Scientist: The target is a metal-sensitive transcriptional regulator.

Target sequence: MIADIRKRALHRTRILSGQLRGLEKMIENEDYCIDIITQSLAIQKSLGSLNKLLVENHLKTHVSEMFEEGGEQRDTAILELLKIYELSNNRG

Starting binder sequence: MSKKKKKSKSEETLEKLEKAIKRFLSFPKKYDPESVKALKEEAKEYDENPLVRDFYLFMADIIEDRLEEEEEEQ

All structures and binding effects here are computational predictions, with no experimental measurements behind them.

The first design combines I62E and E69Q in the binder's third helix. Ile62 rests against the target's Lys52, Val55 and Glu56, while Glu69 forms salt bridges with the target's Arg8 and Arg12. How does it fare?

Colleague: It is far inferior to the starting design by the score, and no reliable binding arrangement emerges. A carboxylate beside the target's Val55 and Glu56 could be costly, as could the lost salt bridges, but this pair cannot separate the two.

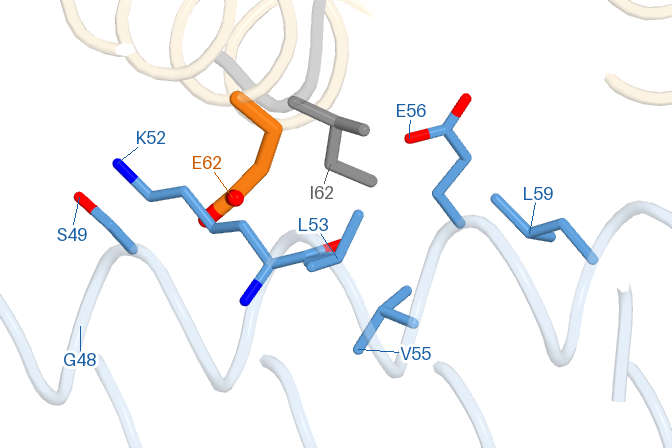
I62E is overlaid on the earlier design's pose near target Lys52, Val55 and Glu56, with the old side chain gray, the new one orange and target residues blue. Each close-up shows one of several predicted models, with close polar atoms joined by dashes; the text counts only contacts that most of the models share.

Scientist: What about E11Q with F24I, in the first helix? Glu11 has no lasting target contact, and Phe24 lies against the target's Leu59.

Colleague: By the score, that is inferior. Gln11 also stays clear of the target, and Ile24 only grazes Leu59. The shorter, branched side chain probably reaches this hydrophobic spot less well than a ring.

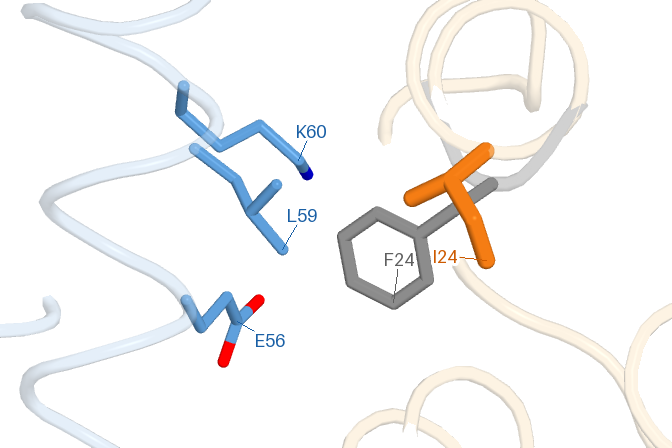
F24I is shown near target Glu56, Leu59 and Lys60.

Scientist: Suppose E11Q goes with E15F instead. The binder's Glu15 just brushes the target's Arg74.

Colleague: The score is essentially unchanged, so the starting design remains the current lead. Neither new residue holds a target contact. This also points to F24I as the likelier cause of the previous loss.

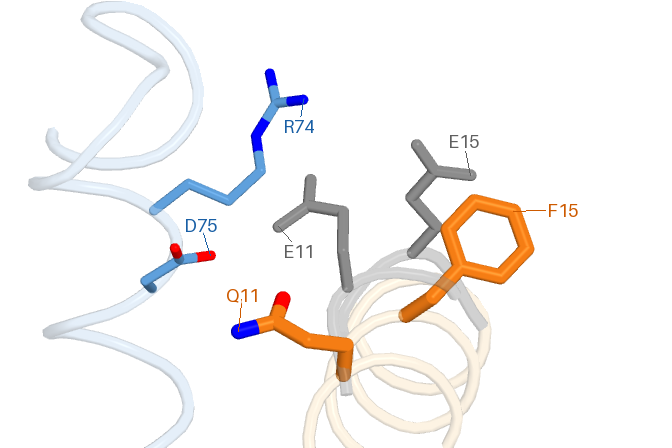
E11Q and E15F are shown with target Arg74 and Asp75.

Scientist: Next come L25K and L51Y. The binder's Leu25 touches the target's Leu59, Lys60 and Ser64, and its Leu51 meets the target's Leu82.

Colleague: This design is inferior by the score. Tyr51 still meets Leu82, while Lys25 hydrogen bonds to Ser64 but gives up the leucine's packing. The binder's Ile21 also loses the target's Leu81. One polar bond may be poor compensation for that nonpolar contact, though the tyrosine could contribute too.

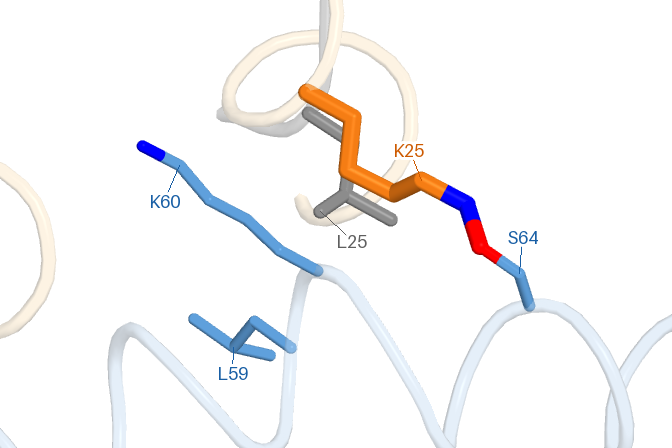
L25K is shown beside target Leu59, Lys60 and Ser64.

Scientist: And I21M with F24L? The binder's Ile21 sits among the target's Leu59, Phe67 and Leu81, and its Phe24 shares Leu59.

Colleague: The pair is far inferior by the score, with no dependable placement on the target. Both replacements are hydrophobic, so shape presumably matters here as well as greasiness. I can't say which does more harm.

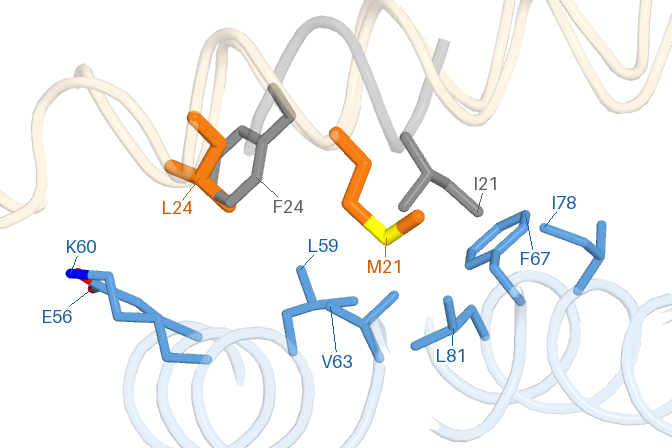
I21M and F24L are shown with target Leu59, Phe67 and Leu81.

Scientist: What does F58W do alone? Phe58, in the binder's third helix, contacts the target's Val55 and Tyr85.

Colleague: It is far superior by the score and becomes the current lead. Trp58 keeps both contacts and adds the target's Ile84. Elsewhere, the binder's Leu51 reaches Tyr85, its Asp54 hydrogen bonds to that tyrosine, and its Met59 meets the target's Leu59. The larger indole ring likely fills the hydrophobic surface more completely and helps settle the surrounding side chains.

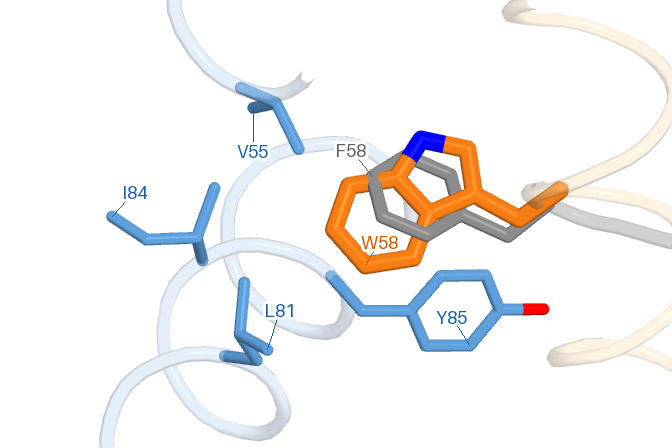
F58W is shown among target Val55, Leu81, Ile84 and Tyr85.

Scientist: With Trp58 carried forward, consider L17F and R66E. The binder's Leu17 touches the target's Ile78. Its Arg66 bridges to the target's Asp4 and Glu56, though it also lies near the positive Arg8 and Lys60.

Colleague: The result is inferior to the current lead by the score. Phe17 contacts the target's Ile78 and Leu82. Glu66 pairs with Arg8, but loses both original bridges and puts negative charge next to Glu56. That trade may be unfavorable, though the larger ring could also be responsible, as the binder's Leu51 loses Leu82 and Tyr85.

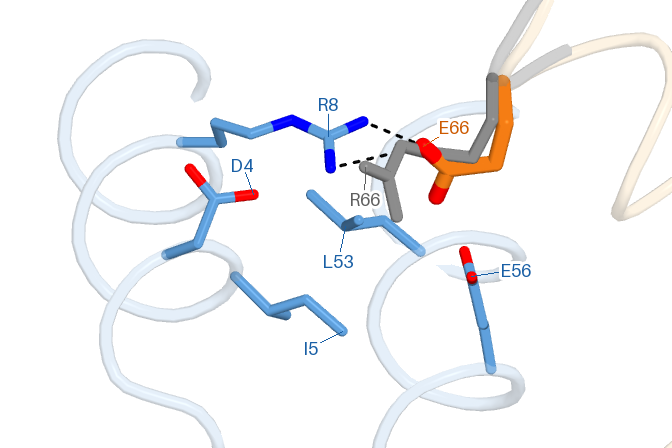
R66E is shown with target Asp4, Arg8 and Glu56.

Scientist: How about D54K and D61E? The binder's Asp54 touches and hydrogen bonds to the target's Tyr85, and its Asp61 forms a salt bridge with the target's Lys52.

Colleague: It is about level by the score, and the lead stays. Glu61 preserves the bridge, and Lys54 leans on Tyr85 without the hydrogen bond. That bond therefore seems dispensable, at least in this combination.

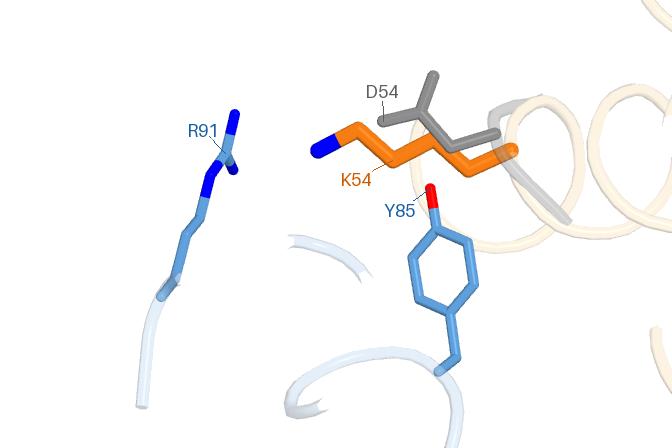
D54K is shown near target Tyr85 and Arg91.

Scientist: Then take D61L with D65Y. Both binder aspartates pair with the target's Lys52, and Asp65 also hydrogen bonds to the target's Ser49.

Colleague: By the score, this one is inferior. Leu61 touches Lys52, and Tyr65 lies against Ser49 and Lys52, but both salt bridges and the hydrogen bond disappear. Bulk alone apparently cannot replace those polar interactions.

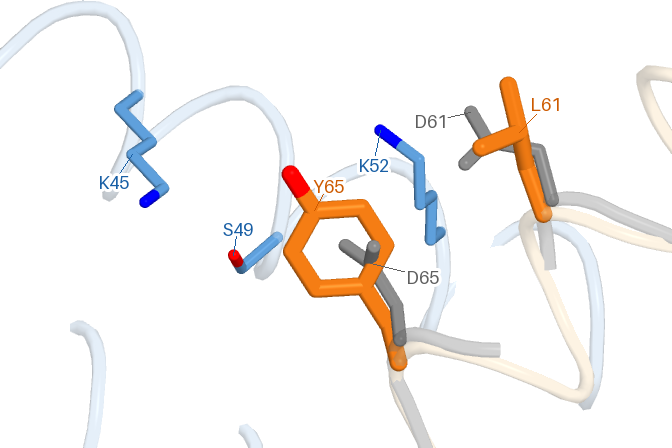
D65Y and D61L are shown with target Lys45, Ser49 and Lys52.

Scientist: What happens with Y31A? Tyr31, in a binder loop, hydrogen bonds to the target's Glu56 and Lys60 and rests against Glu56.

Colleague: That single substitution is inferior by the score. Ala31 holds no target contact, and the salt bridge from the binder's Glu73 to the target's Arg8 also goes. The tyrosine probably anchors the loop through its reach and its hydroxyl, both of which alanine lacks.

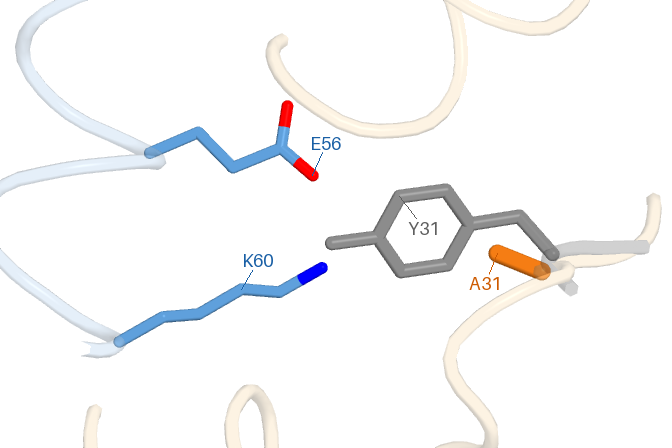
Y31A is shown near target Glu56 and Lys60.

Scientist: And Y31I together with E73D? That changes the same tyrosine, along with the binder glutamate that bridges to the target's Arg8.

Colleague: Here the design is far inferior by the score. Neither new residue keeps a stable target contact, and the binder's Asp54 loses the target's Tyr85. Isoleucine has no hydroxyl, and aspartate may be too short to reach Arg8. Their separate costs are unknown.

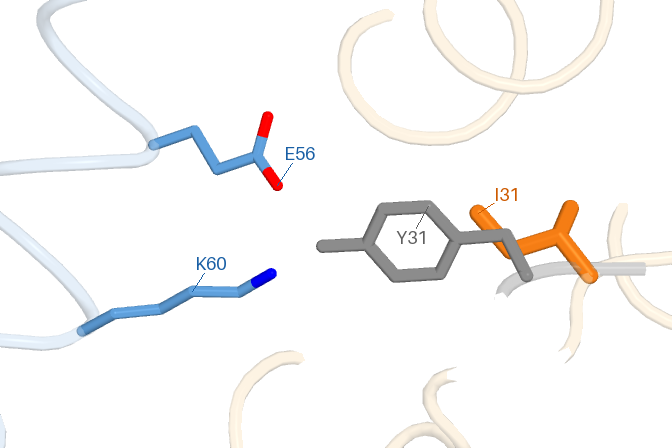
Y31I is shown near target Glu56 and Lys60.

Scientist: What about E69Q by itself? In the current lead, the binder's Glu69 bridges to the target's Arg8 and Arg12.

Colleague: The score hardly moves, and the lead is kept. Gln69 touches Arg12 and hydrogen bonds to it, so a neutral polar residue seems sufficient. That casts suspicion on I62E in the first design, although that design lacks Trp58.

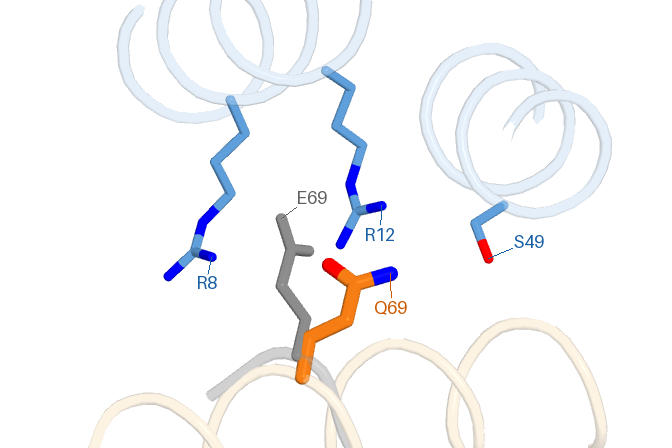
E69Q is shown with target Arg8, Arg12 and Ser49.

Scientist: Now F24W and I62W. The binder's Phe24 touches the target's Leu59, and its Ile62 touches the target's Lys52, Val55 and Glu56.

Colleague: Together they are far inferior by the score. Trp24 adds the target's Lys60, and Trp62 swaps Glu56 for Leu59. Meanwhile the binder's Leu25 loses the target's Ser64, and its Asp54 loses the target's Tyr85. One or both rings may be too large, easing the helices away from their other contacts.

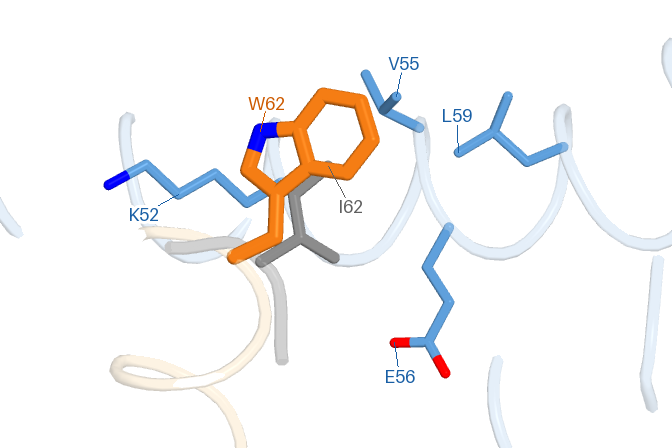
I62W is shown among target Lys52, Val55, Glu56 and Leu59.

Scientist: What if that same binder isoleucine is changed alone, as I62Q?

Colleague: By the score, it is far inferior. Of the isoleucine's three target partners, Gln62 retains only Val55, and the binder's Asp54 again loses the target's Tyr85. This position appears to need a compact nonpolar side chain, which would also fit the glutamate and tryptophan results.

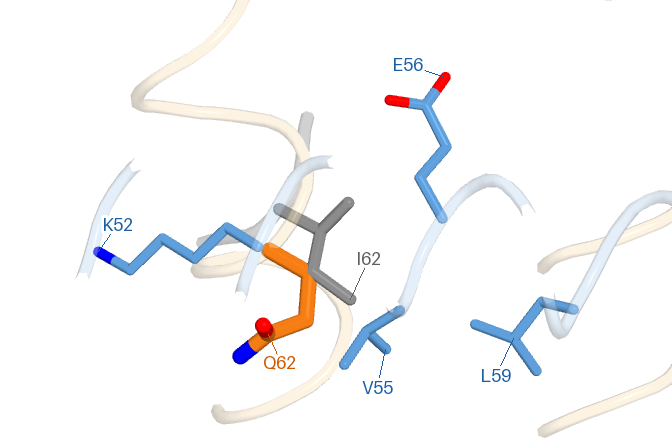
I62Q is shown among target Lys52, Val55, Glu56 and Leu59.

Scientist: How does L17I fare? Leu17, in the binder's first helix, contacts the target's Ile78.

Colleague: It is comparable to the current lead by the score and isn't carried forward. Ile17 keeps the same contact, so either of these similarly sized aliphatic residues seems to serve.

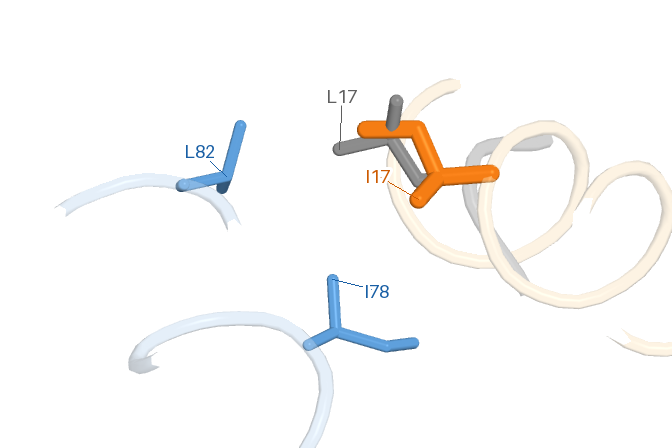
L17I is shown near target Ile78 and Leu82.

Scientist: Consider I21Q with R66Y. The binder's Ile21 nestles against the target's Leu59, Phe67 and Leu81, and its Arg66 pairs with the target's Asp4 and Glu56.

Colleague: That combination is far inferior by the score, and the prediction cannot place it with confidence. Glutamine brings a polar amide to a hydrophobic patch, and tyrosine cannot form the arginine's salt bridges. Either could account for the loss.

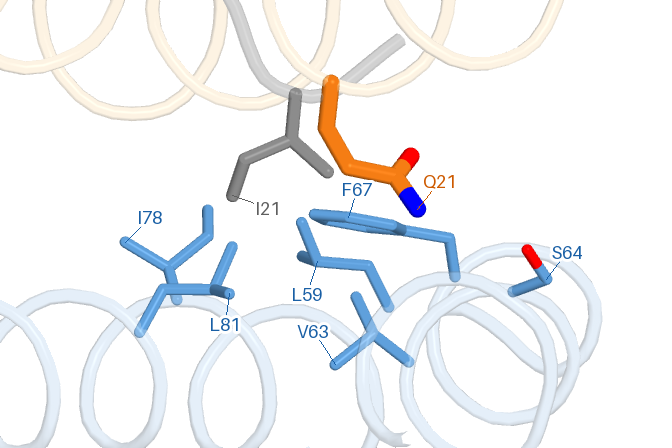
I21Q is shown with target Leu59, Phe67 and Leu81.

Scientist: What about E18A and D65N? The binder's Glu18 touches the target's Phe67, Arg74 and Ile78, with a salt bridge to Arg74. Its Asp65 hydrogen bonds to the target's Ser49 and bridges to Lys52.

Colleague: This design is superior by the score and takes over as the current lead. Ala18 still touches Phe67 and Arg74, and the binder's Glu15 now supplies the bridge to Arg74. Asn65 gives up its bridge but stays against Lys52, and hydrogen bonds to both the side chain and backbone of Ser49. Its amide can donate as well as accept hydrogen bonds, which may help, as may alanine's preference for helices. Neither substitution can be credited alone.

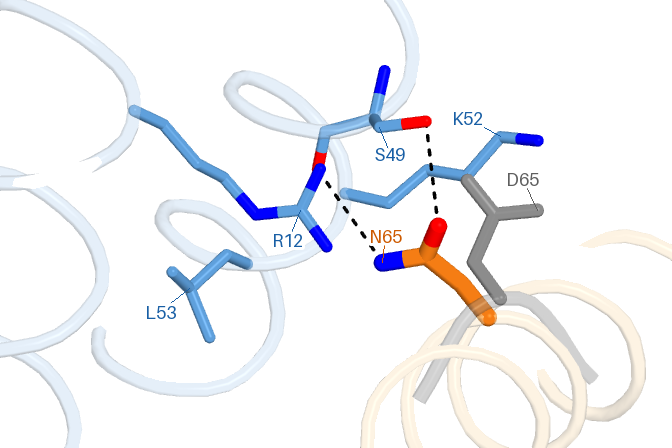
D65N is shown with target Arg12, Ser49, Lys52 and Leu53.

Scientist: Keeping those, what does L14H do? The binder's Leu14 lies against the target's Ile78.

Colleague: By the score, there is no real difference, so the lead stands. His14 touches Ile78 and also the target's Leu79. The added contact brings no evident gain, and the position seems to tolerate a more polar ring.

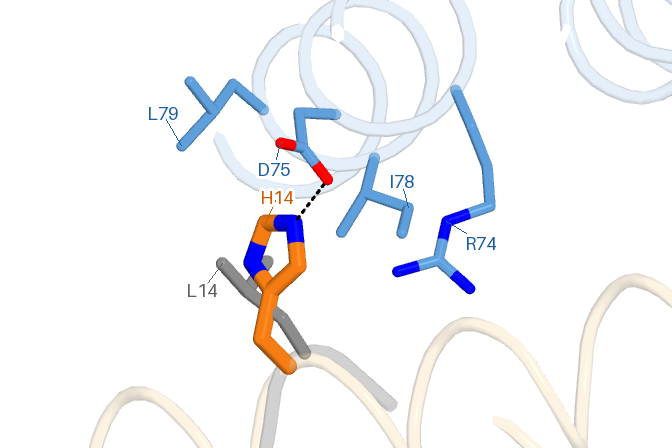
L14H is shown near target Arg74, Ile78 and Leu79.

Scientist: And E69R, at the binder glutamate that pairs with the target's Arg8 and Arg12?

Colleague: It comes out far inferior by the score. Arg69 hydrogen bonds to the target's Ser49, but loses both bridges and sits against the like-charged Arg12. The binder's Leu51 and Asp54 also lose the target's Tyr85. Since neutral glutamine is tolerated here, repulsion is a likelier cause than the missing bridges alone.

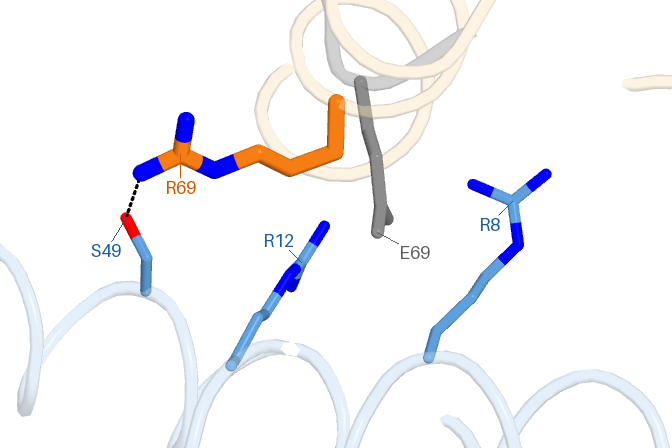
E69R is shown with target Arg8, Arg12 and Ser49.

Scientist: Which design is best overall?

Colleague: The one carrying E18A, F58W and D65N. It is far superior to the start by the score, and its interface is predicted with confidence.

Final binder sequence: MSKKKKKSKSEETLEKLAKAIKRFLSFPKKYDPESVKALKEEAKEYDENPLVRDFYLWMADIIENRLEEEEEEQ

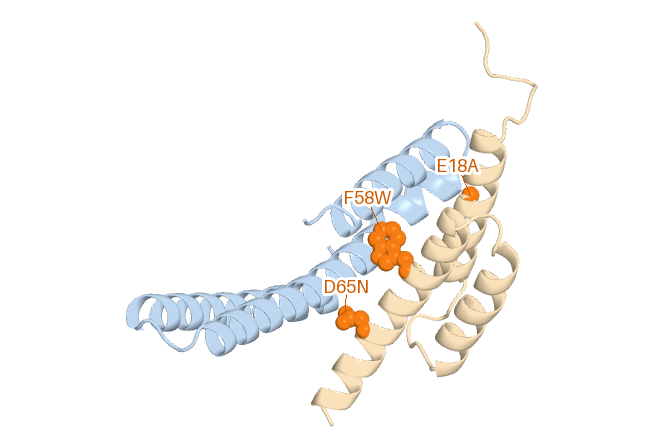
The whole final complex is shown with the target pale blue, the binder pale orange and the side chains that differ from the start as orange spheres.

Scientist: So what does this target want from a binder?

Colleague: The predictions favor closely fitted hydrophobic side chains. Tryptophan at binder position 58, against the target's Val55, Leu81, Ile84 and Tyr85, gives the clearest gain, while position 62 favors a compact isoleucine. Binder Ile21, Phe24 and Leu25 cover the patch around the target's Leu59 and Phe67 and seem best kept, though the evidence comes from paired substitutions. Binder Leu51 and Phe55 complete the surface over the target's Leu82 and Tyr85.

Around that core, the predictions favor polar partners with the right reach: binder Tyr31 for the target's Glu56 and Lys60, and glutamate or glutamine at 69 for the target's Arg12. Asn65, facing the target's Ser49, is favored in combination with Ala18. Paired results also support keeping binder Arg66, Glu73 and an acid at 61, while positions 11, 14, 15 and 54 look more forgiving, and 17 accepts leucine or isoleucine.

They disfavor polar or oversized residues at binder position 62, removal of the loop tyrosine, and positive charge at 69 facing the target's arginines.